Reading a minibinder's interface with an HTH cro/C1-type domain-containing protein

The starting design is a 94-residue minibinder that lays its second helix and third strand against its target, an HTH cro/C1-type domain-containing protein.

Target sequence: MITAAQLRAARVLLGIDQRRLADLSGLSVPTIQRMEASETMIRGNVDSLVKLITALEDAGIELIDDGANSDGGGRGVRLKAGSGDRAENKTSSGARARK

Starting binder: SEERRERIAEAAARQYERVAGSPRYLTSRQANQAFAREAKRLRGDGALVVPMLPGRVRVYAWFFDRRTGEIAYVIFRATSAEQARRVVLEFLAQ

Folding the sequences together gives this model.
């Protein structure tokens, strides 16, 4: 599930602003702004949505969650396990403890 | 609108059953491209289920807005037809 909240969370995890996300996705800044202004689900033509999700996945964001793990909880975003070894991500999520 | 939600959810569950044993897996980029192609082909509500790994599929489900030509969609991983159906229904209950 992709929502305006998930899109904003993805930008925070990457440490980028809307202009950098526009560069990465090939979308305009106004397009990113409209998507983040949505109250619930992001809307758009399918080409724009595919550009967005492809750019986020290429940057290492995992937008896709296991439905079973999300039965009682909200949907979030995370970095892929292989990309999570970098120090930058640990700094941005330093409050998160792993067992 | 309940009928729309149920049609999309049932379509996802049926596709899961057809593709869950497939030996041909797509990359994330290939899956996203297939999603765009299917949404453009249907010009309507739909679902697409794509095998990504053994025993795991990716599900795309969407509403099509005839006024704007836009879609609102969900993407998730599923390991059973029932899970695919339930998550689609939860998404569209909003």
């Amino acid at each position: 599930m992709i929502t305006a909240a998930q899109l904003r969370a993805a930008r925070v995890l990457l440490g980028i602003d809307q202009r950098r996300l526009a560069d990465l996705s090939g979308l305009s800044v106004p397009t990113i702004q409209r998507m983040e202004a949505s109250e619930t689900m992001i809307r758009g033509n399918v080409d724009s949505l595919v550009k967005l999700i492809t750019a986020l996945e290429d940057a290492g964001i995992e937008l896709i969650d296991d439905g079973a793990n999300s039965d009682g909880g909200g949907r979030g975003v995370r970095l892929k396990a292989g990309s999570g070894d970098r120090a930058e991500n640990k700094t941005s999520s330093g409050a998160r403890a792993r067992k | 609108s309940e009928e729309r939600r149920e049609r999309i959810a049932e379509a996802a569950a049926r596709q899961y059953e057809r593709v869950a044993g497939s030996p041909r897996y797509l990359t994330s980029r290939q899956a996203n491209q297939a999603f765009a192609r299917e949404a453009k082909r249907l010009r309507g509500d739909g679902a697409l289920v794509v095998p990504m790994l053994p025993g795991r599929v990716r599900v795309y489900a969407w509403f099509f807005d005839r006024r704007t030509g836009e879609i609102a969609y969900v993407i998730f991983r599923a390991t059973s037809a029932e899970q695919a159906r339930r998550v689609v229904l939860e998404f569209l209950a909003q």

Binder helix 2 covers the target's helical Val46, Val50 and Ile53 and makes polar contacts around them. Strand 3 forms backbone hydrogen bonds with target loops and reaches the target's Met1 and Ile2. Every structure and outcome here is predicted, with no binding measurement behind it. Each variant is made from and compared with the reference, meaning the best design so far.

1. What is the expected affinity change for Asn32Arg with Ala36Leu? Prediction: a large decrease. In the reference, helix 2's Asn32 hydrogen-bonds to target Thr54 and Glu57, while Ala36 rests on target Val50. The variant cannot be placed reliably on the target. Larger side chains may crowd the facing helices, though either replacement could be responsible.

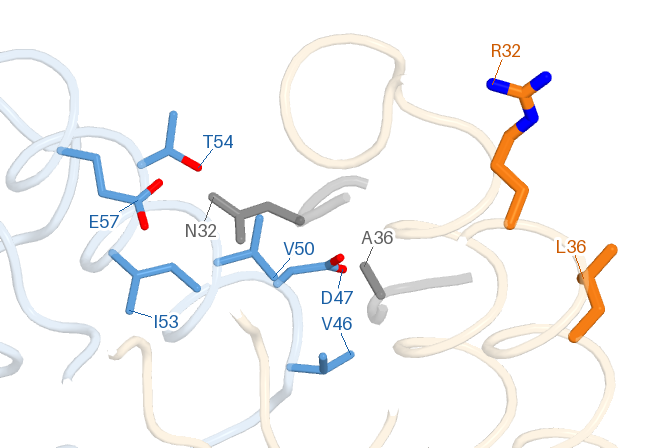
Asn32Arg and Ala36Leu laid onto the reference pose, with old side chains gray, new ones orange, and target residues including Val50, Thr54 and Glu57 blue. Throughout, dashed lines are the polar contacts of just the one model drawn; a bond that most other predictions lack is treated as absent in the text.

2. Would Glu70Leu make a stronger or weaker binder? Prediction: neither; comparable to before. Both side chains lie against target Gly44 from strand 3, and binder Arg29 adds a contact with target Thr54. The negative charge at position 70 appears dispensable.

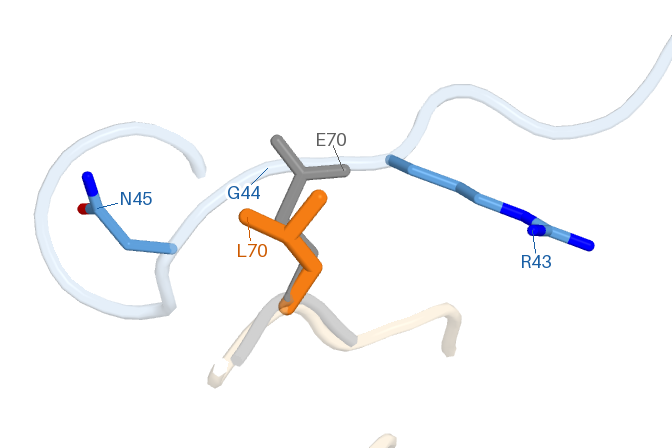
Glu70Leu beside target Arg43, Gly44 and Asn45.

3. Is Asn32Tyr with Arg77Trp likely to harm binding? Prediction: yes, severely. Arg77, on strand 3, forms a salt bridge with target Glu62 and lies against target Ile64. Tryptophan cannot supply that charge, and tyrosine may be too long for Asn32's hydrogen bonds. No dependable bound arrangement emerges to test either idea.

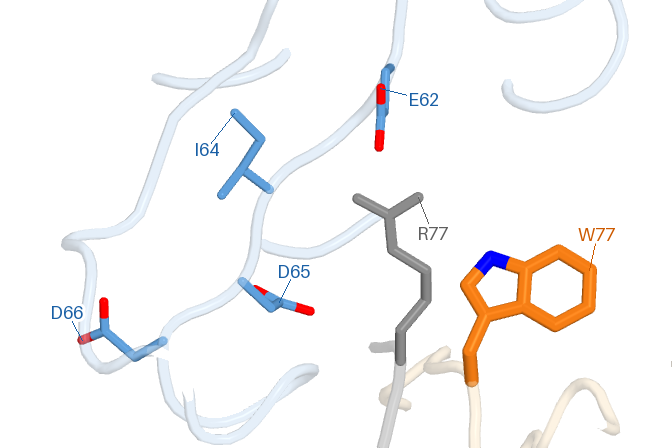
Arg77Trp near target Glu62, Ile64 and Asp65.

4. How should affinity change with Tyr73Arg and Ile75Tyr? Prediction: a steep fall. These strand 3 positions cover hydrophobic target residues: Ile2, Leu49 and Ile53 for Tyr73, and Ile64 for Ile75. The variant's placement is uncertain, but burying a charge and adding a bulky ring could each disturb such a surface.

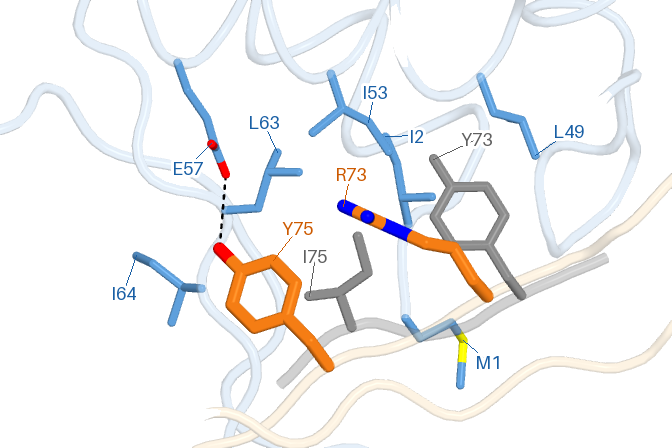
Tyr73Arg and Ile75Tyr with target Ile2, Leu49, Ile53 and Ile64.

5. With Asn32Phe and Gln83Leu, would you call the binder stronger or weaker? Prediction: much weaker. No convincing complex forms. Phenylalanine cannot reproduce Asn32's side-chain hydrogen bonds, whereas Gln83, in helix 3, only grazes target Asp66 and Gly67. That casts suspicion on position 32, although the pairing leaves the cause open.

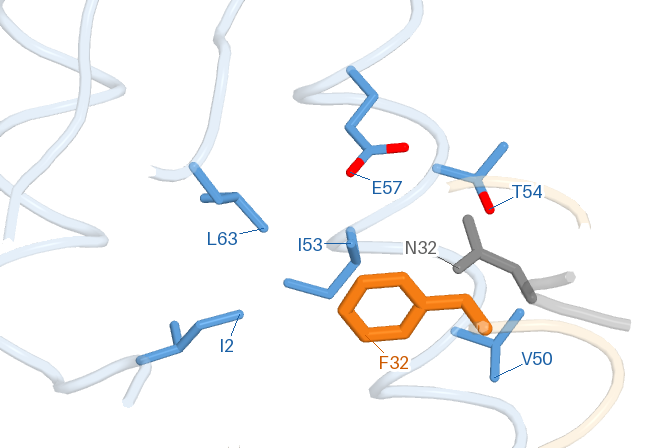
Asn32Phe facing target Val50, Ile53, Thr54 and Glu57.

6. Is binding likely to suffer from Ala36Val with Lys40Leu? Prediction: yes, greatly. Lys40, in helix 2, touches target Val46 and forms a salt bridge with target Asp47. Leucine removes the charge, while branched valine at 36 may crowd target Val50. Both explanations are tentative, since the variant finds no well-defined position.

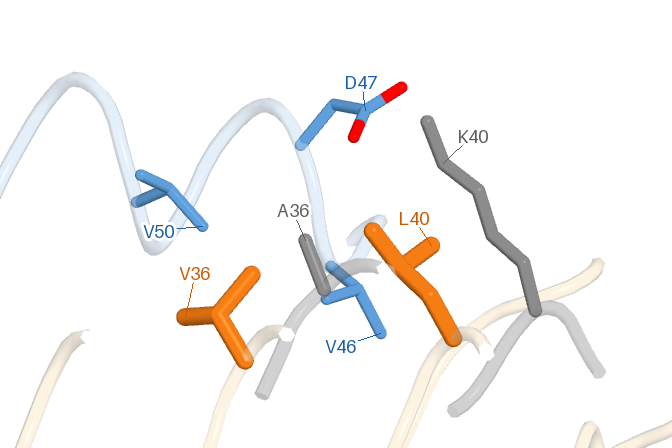
Ala36Val and Lys40Leu opposite target Val46, Asp47 and Val50.

7. What affinity change would you expect from Ala36Phe with Phe91Ile? Prediction: a decrease. The binder now sits differently. Position 36 leaves target Val50 for Asn69, Asp71 and Gly72, and position 91, in helix 3, exchanges target Met1 for Val12. Perhaps a ring cannot fit where alanine did, but the smaller residue at 91 may also contribute.

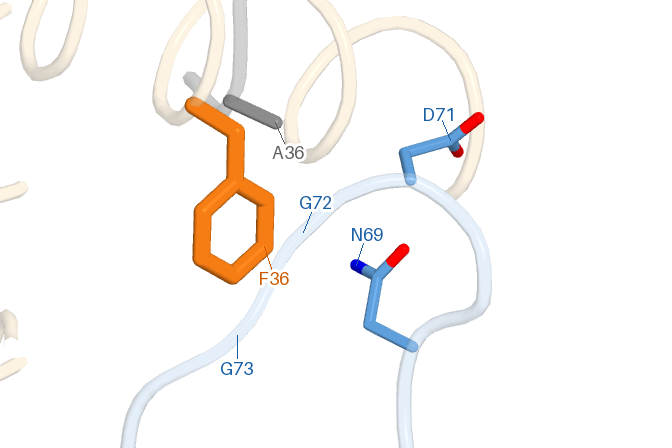
Ala36Phe near target Asn69, Asp71 and Gly72, with the old binder laid onto the new pose.

8. Would Ala39Val with Arg77Asn strengthen or weaken binding? Prediction: strengthen it. Valine keeps helix 2's contact with target Val46 and offers more hydrophobic surface. Asn77 gives up the salt bridge to target Glu62, but retains a backbone hydrogen bond with target Asp65 and adds one with Gly67. Either change could explain the gain, and both enter the reference.

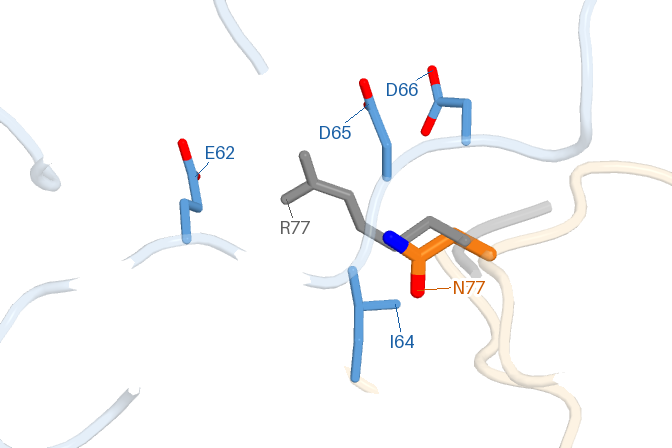
Arg77Asn alongside target Glu62, Ile64 and Asp65.

9. Is Ala72Leu likely to be harmful to binding? Prediction: no, likely neutral. Alanine on strand 3 scarcely reaches target Met41 and Arg43, while leucine settles against Met41. An added contact need not bring a benefit, and the reference keeps alanine.

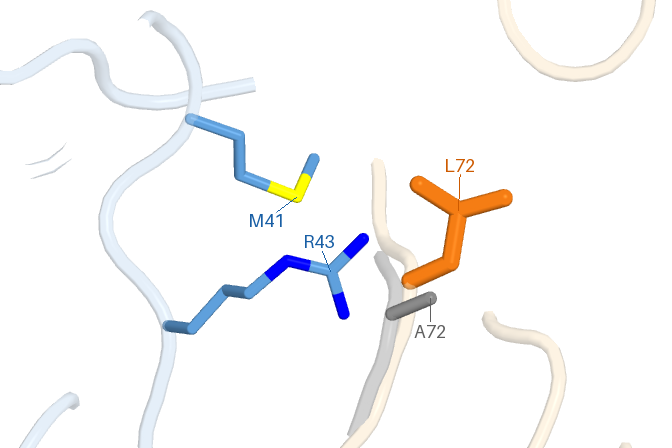
Ala72Leu beside target Met41 and Arg43.

10. What should Ser28His with Asn32Ile do to affinity? Prediction: lower it. His28 touches target Glu57 without serine's hydrogen bond. Ile32 meets target Val50 and Ile53 but forfeits the bonds to Thr54 and Glu57. Hydrophobic contact seems a poor substitute for helix 2's polar links, though the replacements' separate effects are unknown.

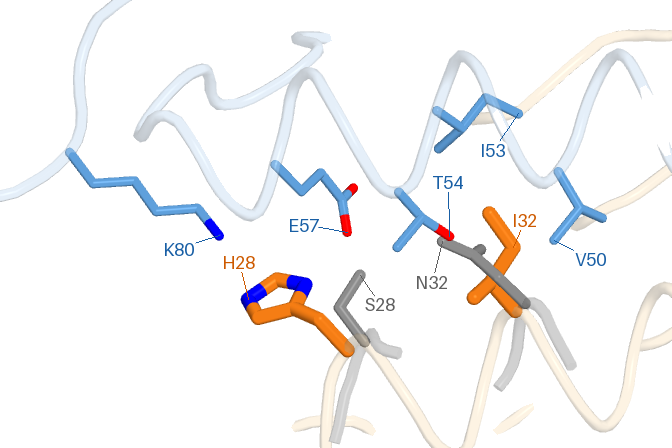
Ser28His and Asn32Ile with target Val50, Ile53, Thr54 and Glu57.

11. If Tyr73Val and Asn77Lys were made, would binding be stronger or weaker? Prediction: about the same. Val73 loses tyrosine's packing against target Met1, Ile2, Met41 and Leu49, but has a backbone bond with Ile42. Lys77 rests against target Asp65 without Asn77's backbone bonds. New contacts, including a salt bridge from binder Glu70 to target Arg34, may compensate. Neither replacement is kept.

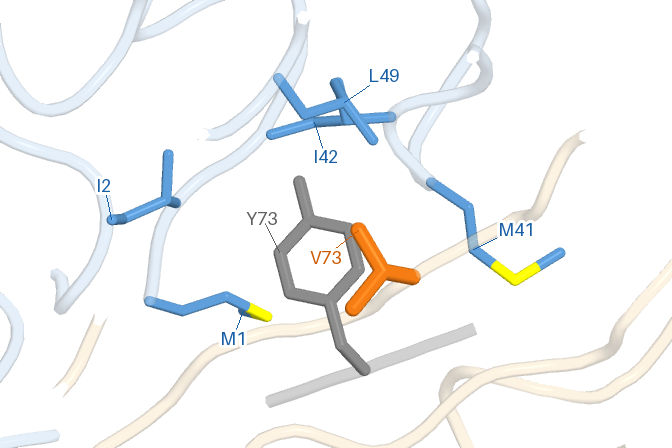
Tyr73Val among target Met1, Ile2, Met41, Ile42 and Leu49.

12. Is Val74Ala likely to harm binding? Prediction: no, likely beneficial. Valine only brushes target Met1 in the reference, whereas alanine packs against it. Binder Phe63 and Ala72 also gain contact with target Met41, although some contacts elsewhere lapse. The smaller side chain may let strand 3 sit closer. This variant becomes the reference.

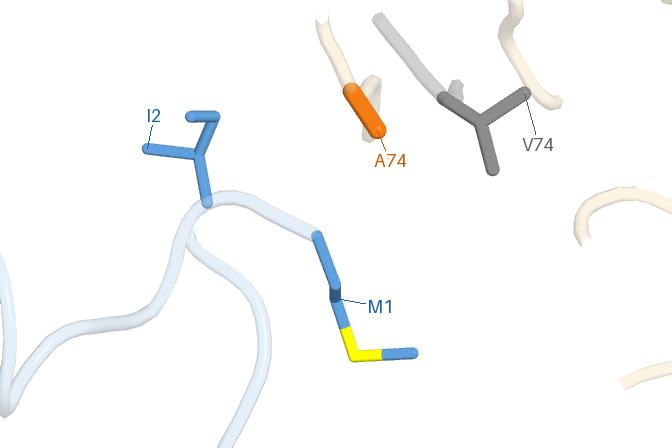
Val74Ala next to target Met1 and Ile2.

13. What is the expected affinity change for Tyr73Met? Prediction: an increase. Methionine preserves the backbone bond with target Ile2 and the packing against Ile2 and Leu49, and also reaches Ile53. Binder Phe91 regains target Met1. A flexible, nonpolar chain may fit this patch better than a rigid ring, and Met73 is carried forward.

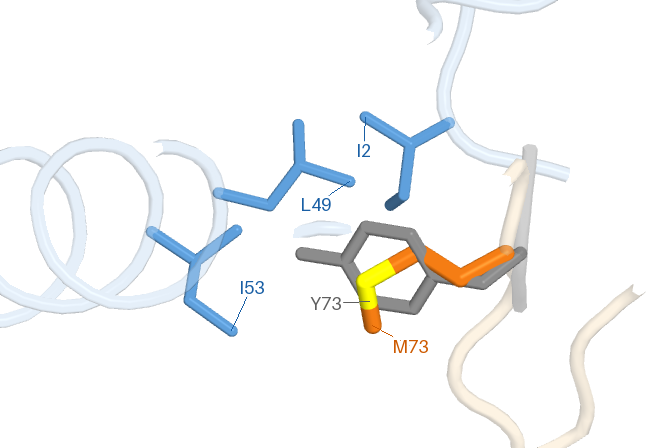
Tyr73Met with target Ile2, Leu49 and Ile53.

14. Would Leu53His with Phe91Gly give a stronger or weaker binder? Prediction: weaker. Binder position 53, on strand 1, has no lasting target contact in either form. Phe91 covers target Met1 and Met41, while glycine merely skims target Met1 and Arg75. Lost hydrophobic cover is a plausible cause, but either replacement might also unsettle the binder's fold.

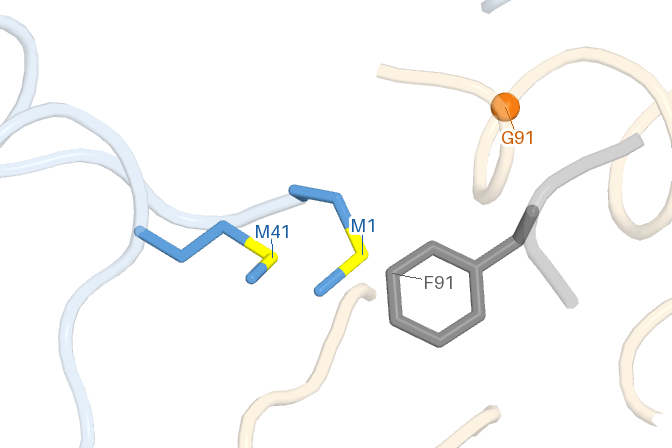
Phe91Gly near target Met1 and Met41.

15. Is binding likely to suffer from Glu70Asn? Prediction: no, likely neutral. Asparagine stays against target Gly44 and adds a hydrogen bond to the backbone of target Asn45. That bond may simply replace one with water. As with leucine, the position seems tolerant, and Glu70 stays.

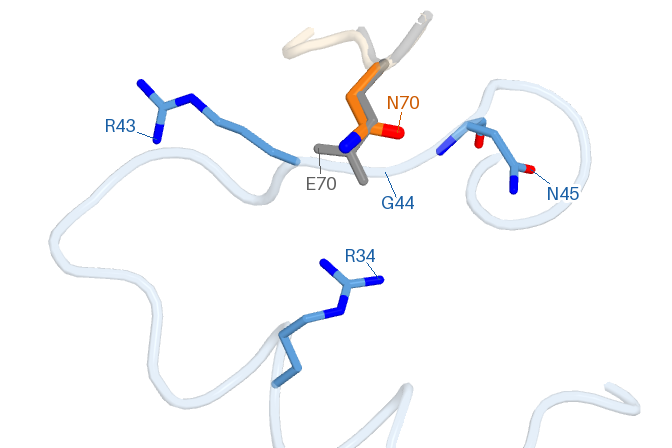
Glu70Asn beside target Arg34, Arg43, Gly44 and Asn45.

16. What affinity change should follow Met73Leu with Gln83Glu? Prediction: none to speak of. Leu73 keeps its backbone bond and packing with target Ile2 but loses Leu49 and Ile53. Position 83 loses its faint touch on target Gly67. The contacts do not explain why these losses are tolerated, and the reference stands.

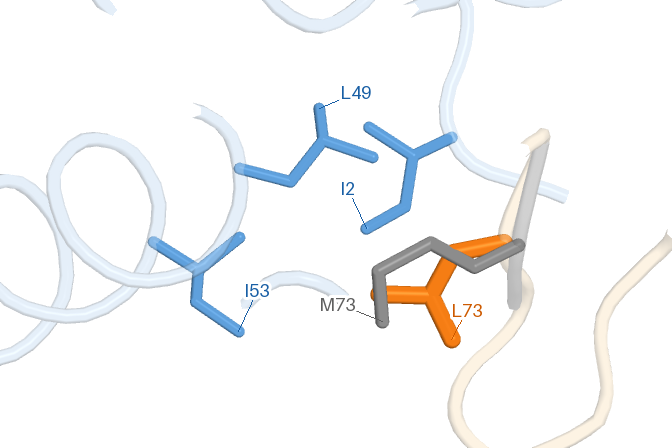
Met73Leu with target Ile2, Leu49 and Ile53.

The best design overall is variant 13, which carries Ala39Val, Tyr73Met, Val74Ala and Arg77Asn. It is predicted to bind far better than the start, with a confidently modelled interface.

Final binder: SEERRERIAEAAARQYERVAGSPRYLTSRQANQAFAREVKRLRGDGALVVPMLPGRVRVYAWFFDRRTGEIAMAIFNATSAEQARRVVLEFLAQ

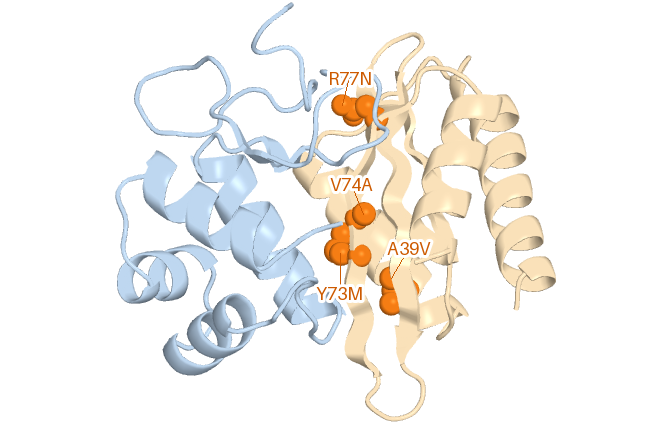
The whole final complex, with the target pale blue, the binder pale orange and side chains that differ from the start as orange spheres.

The predictions favor a binder helix with a hydrophobic center and polar borders. Binder Phe35, Ala36 and Val39 gather around target Val46. Asn32 hydrogen-bonds to target Thr54 and Glu57, while binder Arg29, Lys40 and strand 2's Arg58 pair with target Asp58, Asp47 and Glu57, respectively.

Along strand 3, they favor backbone bonds from Ile71 and Met73 to target Gly44 and Ile2, with nonpolar side chains over target Leu49 and Ile53. Methionine outperforms tyrosine at 73, though valine and leucine are tolerated in paired replacements. Small alanine suits 74, and aromatic Phe91 covers the target's Met1 and Met41. Position 70 accepts varied chemistry, and 77 need not be charged.

The changes to avoid, each seen only in combination, are bulky or nonpolar replacements at 32, enlargement at 36, arginine at 73 and loss of the ring at 91.